The target was an Actinomycetes HAD-superfamily subfamily IB hydrolase (TIGR01490).

Target sequence: MTLANGAHTPGTRGRGIAFFDVDETLIGPKSMFSFLEFHLGNGSRPPGSYERAVAHLRAAAARGVPRQDVNRLYYRIMAGESVEGLRAEGRAWFSEAARVPGFWHTPVLERLRRHRAEGDLVVLLSGSFFACLDPIAEEAGAHWALGTRPVVRGGHLTGEVLVPMIGATKETAARAAAAVRGVPLSSCTAYGDHSSDLALLSAVGVPVAVGEDATLTAHAEANGWERVRSGRPGPGAAEGAPRLPSVNA

Starting minibinder: MTIEEVARELGRIIIREDSPDEKIQKEAKKELEELLERIKDNGFYIGDDEFETFLDIMFEAMEEEKKKQ

Backbone model:
């Protein structure tokens, strides 16, 4: 249930759509991992549960498991959890996470709110899921939050995902959104931070590259795409810190 | 036009646009333009809470179309 879908004026058919990647684009952190740490860090879990889960996902990525399948492995961790429990936990997570300086990527959030004020439909596209995306969308003012949809049976996650919202799937979702809203993709804008977003960014009329990913930056420069710099040090500035696997780009 | 009809037609078109057969690709692009005109002409509307259902149906149709190839 999304109360963030306030009145999009019915007579504005033909206005554009603004698509936003979430993790490391609209927000600084990777919501899936920030939430997983919150989820596995409660007092009912053995110490180190989060670290072991991350190590498992990282090992799969290191073996060359495709990102959509690493995304599926993430949701297997949630097998058996109730939808309502995860929804409540997502709100508790967000109330803490959003207070941390740098949670919002402020220049991107300002772009999102400008799009909304100008009458665009604002759509989040993310490999993340409702526990993370619902509070983010509500606070940011997005109209739609299109994430990975875990399979649910009897109010509980099965641990399976039919279609991870990853890579080319984001482009397909954007095409569907544009079609049903009656707007061409040439009227749409998209924001992404990583080369995995190239399918989406190449499909819209106004691609915006966020951050400092080397492959995306080179592509944006070669094609004259707008850039929103992160202002953060490059990947080498945190030398020695383990990287989190990509499960939601 | 229903949500199911539009979602299934769009899903089939998307797969056929990726066909290695250039004739099928061109036919799919024309079908897309025709679908978009029918959406506009019929005043097709989808509520905010219906689009995820649309996507589920569309992705199902895409998988079915892949199996036909």
């Amino acid at each position: 249930m999304t109360l963030a879908n306030g009145a999009h004026t019915p007579g504005t058919r033909g206005r554009g759509i603004a698509f936003f990647d979430v993790d490391e684009t609209l927000i600084g952190p990777k919501s899936m991992f920030s939430f997983l740490e919150f989820h596995l860090g409660n007092g009912s879990r053995p110490p180190g549960s989060y670290e072991r889960a991350v190590a498992h996902l990282r090992a799969a990525a290191a073996r060359g498991v495709p990102r959509q399948d690493v995304n599926r492995l993430y949701y297997r961790i949630m097998a058996g959890e109730s939808v309502e429990g995860l929804r409540a936990e997502g709100r508790a997570w967000f109330s803490e996470a959003a207070r941390v300086p740098g949670f919002w990527h402020t220049p991107v959030l300002e772009r999102l709110r400008r799009h909304r004020a100008e009458g665009d439909l604002v759509v989040l596209l993310s490999g993340s899921f409702f526990a993370c995306l619902d509070p983010i969308a509500e606070e940011a003012g997005a109209h739609w939050a299109l994430g990975t949809r875990p399979v649910v049976r009897g109010g509980h996650l099965t641990g399976e995902v039919l279609v991870p919202m990853i890579g080319a799937t984001k482009e397909t979702a954007a095409r569907a959104a544009a079609a049903v809203r009656g707007v061409p993709l040439s009227s749409c804008t998209a924001y992404g931070d990583h080369s995995s977003d190239l399918a989406l960014l190449s499909a819209v009329g106004v691609p915006v590259a966020v951050g400092e990913d080397a492959t995306l930056t080179a592509h944006a420069e070669a094609n004259g795409w707008e850039r929103v710099r992160s202002g953060r040090p490059g990947p080498g500035a945190a030398e020695g810190a383990p990287r989190l696997p990509s499960v939601n780009a | 036009m229903t949500i199911e009809e539009v979602a299934r037609e769009l899903g089939r078109i998307i797969i056929r646009e990726d066909s290695p057969d250039e004739k099928i690709q061109k036919e799919a692009k024309k079908e897309l333009e025709e679908l978009l005109e029918r959406i506009k002409d019929n005043g097709f509307y989808i509520g905010d809470d219906e689009f995820e259902t649309f996507l589920d149906i569309m992705f199902e149709a895409m998988e079915e179309e892949k199996k036909k190839q």

All structures and binding outcomes here were predicted by computer, not measured.

## Design 1: Lys40

Isoleucine went in place of the binder's Lys40, which grazed target Arg13 from helix 2. The substitution left predicted binding where it was. Ile40 only brushed target Gly182, suggesting that neither side chain contributed much. The starting binder remained the current lead.

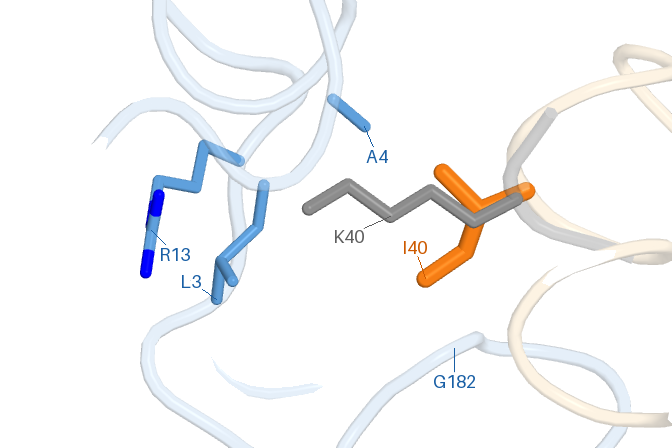
Isoleucine (orange) in place of Lys40 (gray), with target Leu3, Ala4, Arg13 and Gly182 (blue). These views use one predicted model apiece and draw its polar contacts as dashes; the text follows the consensus of the predictions, so the two can differ.

## Design 2: Leu36, Ile46, Phe51

This design had methionine in place of Leu36 (helix 2), glycine in place of Ile46 (loop) and alanine in place of Phe51 (helix 3). On the target, Leu36 had touched Ala179, Ile46 Val180, and Phe51 Trp144, Leu146, Ala176, Ala177 and Val180. Relative to the current lead, the trio greatly weakened the predicted association.

Met36 kept its contact, but Gly46 and Ala51 reached only target Trp144, and the binder shifted. Lost hydrophobic packing was a likely cause, though no substitution was isolated.

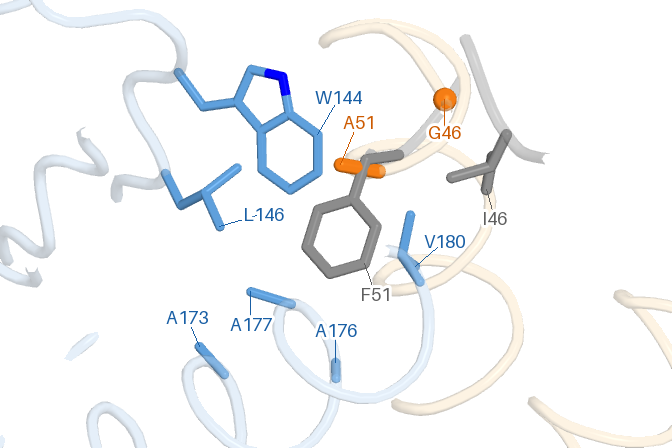
Alanine in place of Phe51 and glycine in place of Ile46, with target Trp144, Leu146 and Val180.

## Design 3: Ile39

Tyrosine went in place of Ile39, a helix 2 residue skimming target Arg13 and Ala179. Predicted binding deteriorated sharply. Tyr39 found no stable contact, and binder Phe44 left target Val180, so the larger ring may have disturbed the nearby loop.

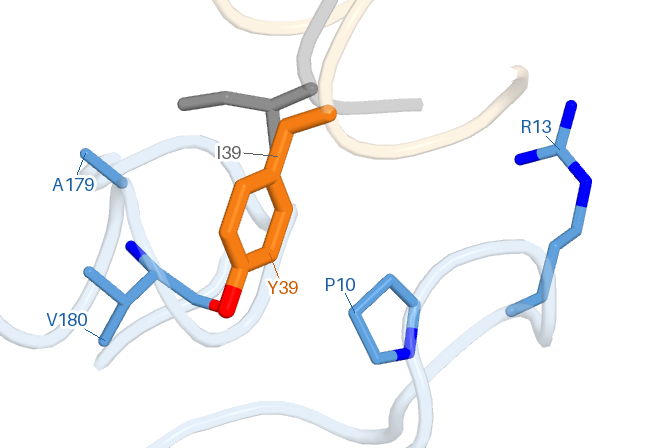
Tyrosine in place of Ile39, with target Pro10, Arg13, Ala179 and Val180.

## Design 4: Gly47

Asparagine went in place of Gly47, a loop residue without a lasting target contact. The computed result was a gain in binding, and this design became the current lead. Asn47 only grazed target Trp144, to which binder Asp48 lost its hydrogen bond. The contacts did not explain the gain; asparagine may have steadied the start of helix 3.

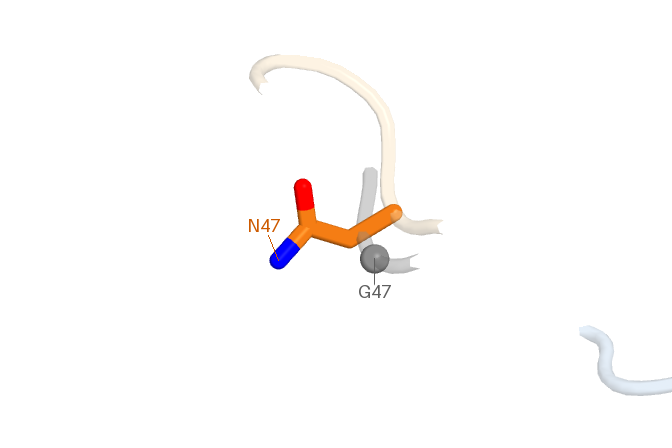
Asparagine in place of Gly47, with no target residue close enough to draw.

## Design 5: Leu10, Leu36, Met62

Methionine went in place of Leu10 (helix 1), and phenylalanine in place of both Leu36 and Met62 (helix 3). The originals had touched target Ala176, Ala179 and Thr172, respectively. The set was predicted to be strongly detrimental to binding.

Met10 kept its partner, Phe36 added target Arg175, and Phe62 moved to target Val163. The binder repositioned, perhaps to accommodate the two rings.

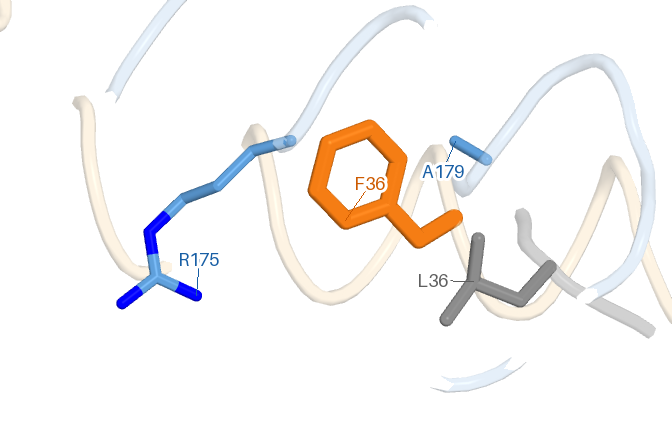
Phenylalanine in place of Leu36, with target Arg175 and Ala179.

## Design 6: Met62

Valine went in place of Met62, which rested on target Thr172. In the current lead, it shifted predicted binding unfavorably. Val62 met target Leu162, the binder moved, and its Glu17 lost a salt bridge to target Arg175. A short, branched side chain probably could not reproduce methionine's flexible fit.

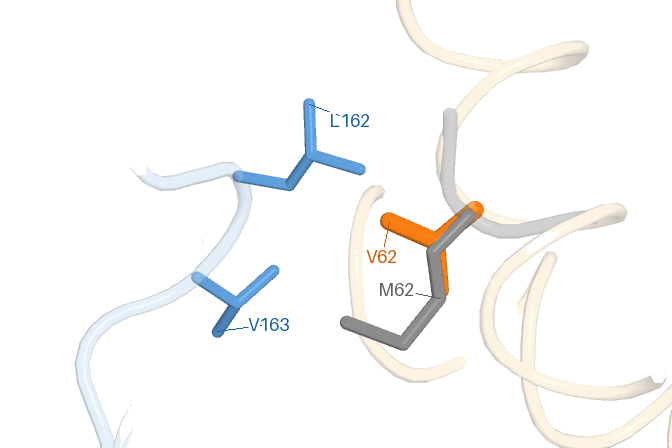
Valine in place of Met62, with the old binder overlaid on the new pose beside target Leu162 and Val163.

## Design 7: Glu52

Tryptophan went in place of Glu52 in helix 3, which lay against target Arg149 with a salt bridge and a backbone hydrogen bond. The modelled association weakened relative to the current lead. Trp52 covered target Leu146, Arg149 and Met165 but made neither polar bond. The bulky indole perhaps fitted too poorly to repay that loss.

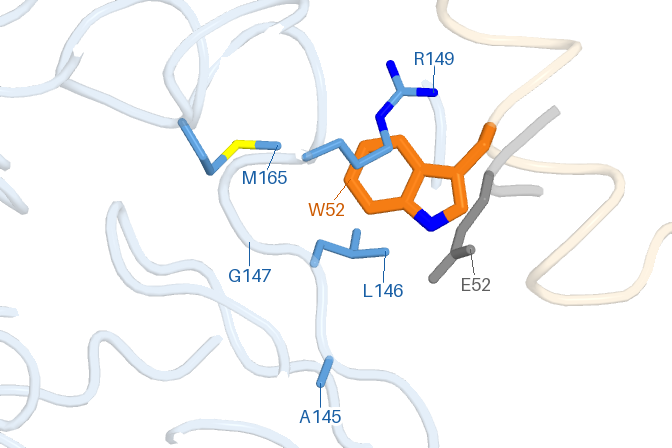
Tryptophan in place of Glu52, with target Leu146, Arg149 and Met165.

## Design 8: Met58

Phenylalanine went in place of Met58, which leaned on target Ala176 from helix 3. The takeaway was poorer predicted binding. Phe58 added target Thr172, but binder Leu55 came off target Ala173, suggesting that the rigid ring disrupted neighboring packing.

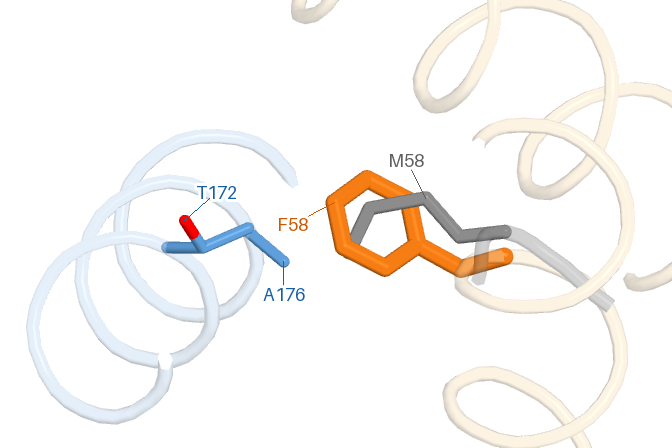
Phenylalanine in place of Met58, with target Thr172 and Ala176.

## Design 9: Asp48, Glu52, Met62

Helix 3 received lysine in place of Asp48, methionine in place of Glu52 and asparagine in place of Met62. Their target partners had been Trp144, Arg149 and Thr172, respectively. The result was a loss in predicted binding relative to the current lead.

Lys48 kept its partner, Met52 added target Leu146 but lacked the salt bridge, and Asn62 scarcely reached target Thr172. The missing charge pair and thinner packing at 62 may both have contributed.

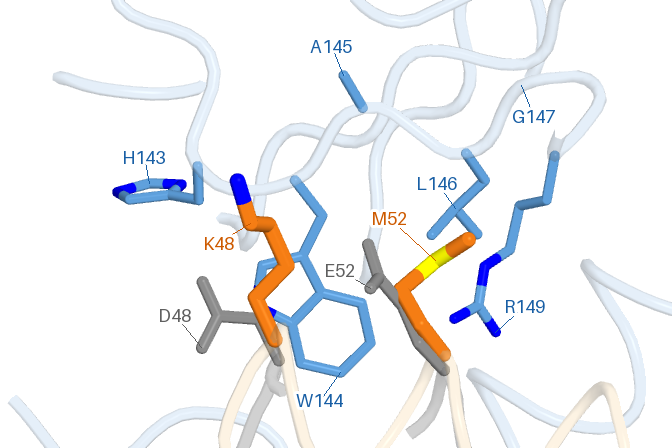
Methionine in place of Glu52 and lysine in place of Asp48, with target Trp144, Leu146 and Arg149.

## Design 10: Asp48, Glu52, Phe54

Helix 3 received glutamine in place of Asp48, phenylalanine in place of Glu52 and leucine in place of Phe54. Their target partners had been Trp144, Arg149 and Val180, respectively. The set was predicted to benefit binding and joined Asn47 in the current lead.

Gln48 lay against target Trp144 and Leu146 and hydrogen-bonded to the backbone of Ala145. Phe52 covered target Leu146 and Arg149, while Leu54 retained target Val180. Fuller coverage of the target strand plausibly outweighed the lost salt bridge, though credit belonged to the set.

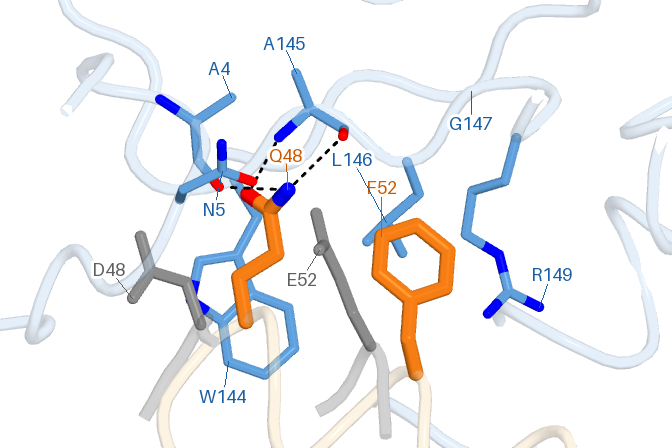
Glutamine in place of Asp48 and phenylalanine in place of Glu52, with target Trp144, Ala145, Leu146 and Arg149.

## Design 11: Ile46

Valine went in place of Ile46, the loop residue resting on target Val180. This left the current lead's predicted binding about where it was and was not retained. Val46 kept the contact, so a slightly smaller hydrophobic group apparently sufficed.

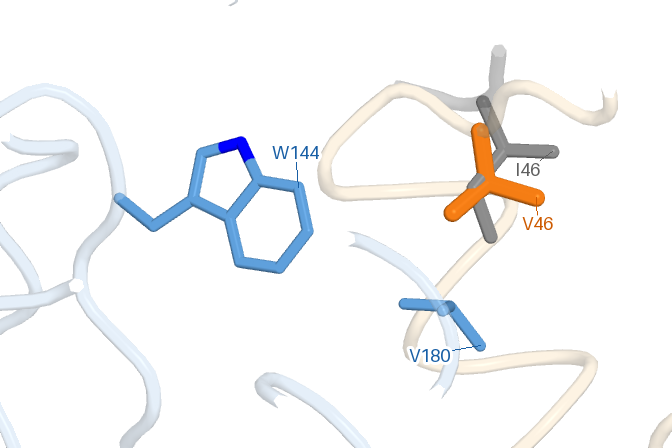
Valine in place of Ile46, with target Trp144 and Val180.

## Design 12: Gln25

Lysine went in place of Gln25, a helix 2 residue with no persistent target contact. It did not appreciably alter the predicted association and was set aside. Lys25 found no partner either, consistent with a position outside the interface.

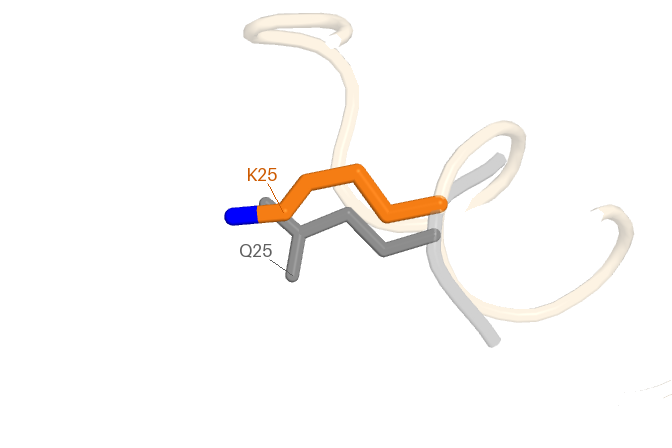
Lysine in place of Gln25, with no target residue close enough to draw.

## Design 13: Leu36, Phe52, Met58

Glutamate went in place of Leu36, and tryptophan in place of both Phe52 and Met58. On the target, Leu36 had touched Ala179, Gly182, Val183 and Pro184; Phe52, Leu146 and Arg149; and Met58, Ala176. Predicted binding deteriorated severely.

The binder shifted, and Glu36 kept only target Gly182, while Trp52 added target Met165 and Trp58 target Arg175. Charge against a nonpolar patch and oversized rings were both plausible causes.

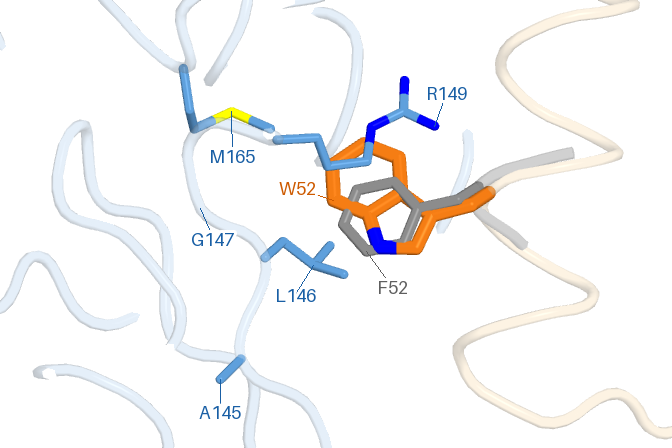
Tryptophan in place of Phe52, with target Leu146, Arg149 and Met165.

## Design 14: Gly43, Ile46, Asp56

The loop received alanine in place of Gly43 and leucine in place of Ile46, and helix 3 glutamate in place of Asp56. Gly43 had lacked a stable partner, Ile46 had touched target Val180, and Asp56 had paired with target Arg149. The computed result was a large loss in binding against the current lead.

Leu46 and Glu56 preserved those contacts, but Ala43 brushed target Val180, Arg181 and Gly182, and the binder moved. The loop may have needed glycine's small size or flexibility, though this was not tested alone.

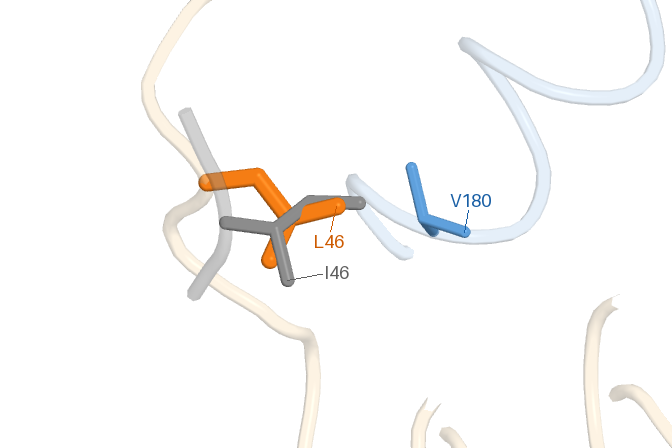
Leucine in place of Ile46, with target Val180.

## Design 15: Leu36, Phe51, Phe59

This design had methionine in place of Leu36, glutamine in place of Phe51 and tyrosine in place of Phe59 (helix 3). On the target, Leu36 had touched Ala179 and the following loop, Phe51 had bridged strand and helix, and Phe59 had met Val163 and Thr172. The set was predicted to be roughly neutral for binding and was not kept.

Met36 lost target Pro184, Gln51 retained only target Trp144 and Leu146, and Tyr59 traded target Thr172 for Thr169. New backbone hydrogen bonds to target Arg175 and Arg149 may have compensated.

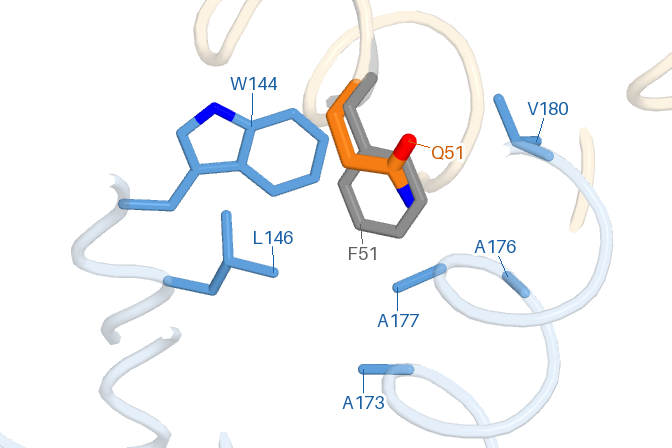
Glutamine in place of Phe51, with target Trp144, Leu146, Ala176 and Val180.

## Design 16: Ile14

Methionine went in place of Ile14, which lay against target Arg175 from helix 1. It left predicted binding essentially unchanged, and the current lead stood. Met14 added target Ala176, while binder Asp18 lost its salt bridge to target Arg175, possibly an even trade.

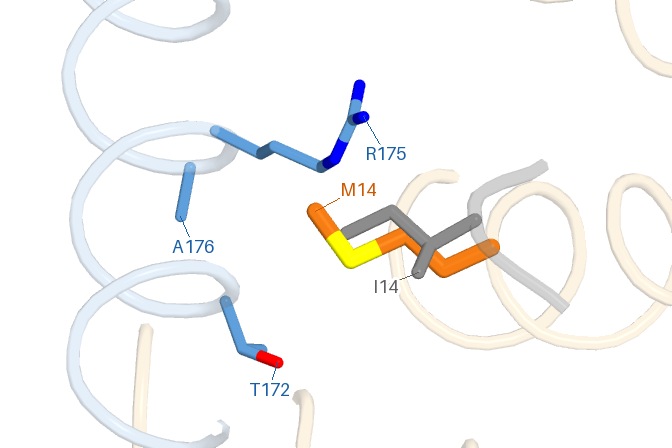
Methionine in place of Ile14, with target Thr172, Arg175 and Ala176.

## What the predictions favored

Design 10 was the best overall, differing from the start by Asn47, Gln48, Phe52 and Leu54, and its interface was modelled with confidence.

Final sequence: MTIEEVARELGRIIIREDSPDEKIQKEAKKELEELLERIKDNGFYINQDEFFTLLDIMFEAMEEEKKKQ

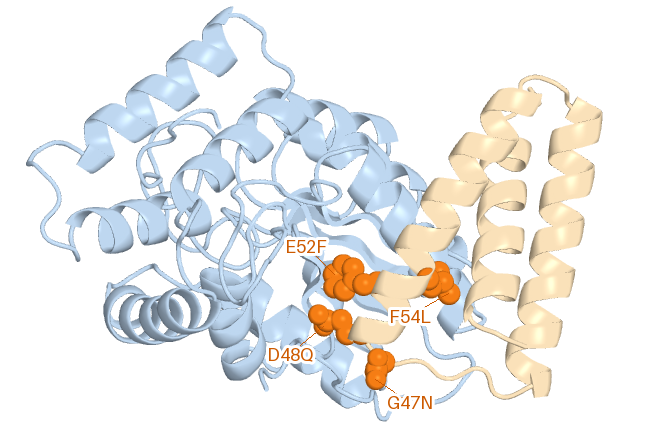
The final complex, with the target pale blue, the binder pale orange and the substituted side chains as orange spheres.

The predictions favored hydrophobic cover over the target helix from Thr172 to Val180, supplied by binder Leu10, Leu36, Ile39, Phe44, Ile46, Phe51, Leu54, Leu55, Met58, Phe59 and Met62. Acidic residues flanked this patch, with binder Glu17 and Asp18 pairing with target Arg175, and binder Asp56 with target Arg149. Along the target's Trp144 strand, a hydrogen-bonding glutamine at binder position 48 and phenylalanine at 52 were favored, as a set with Leu54. Asparagine at 47 was the only substitution to help alone.

Valine at 46 and methionine at 14 were tolerated, as was glutamine at 51 in one combination. The predictions argued against tyrosine at 39, tryptophan at 52, phenylalanine at 58 and valine at 62. They also disfavored combinations that stripped down positions 46 and 51, put a charge or ring at 36, or replaced Gly43.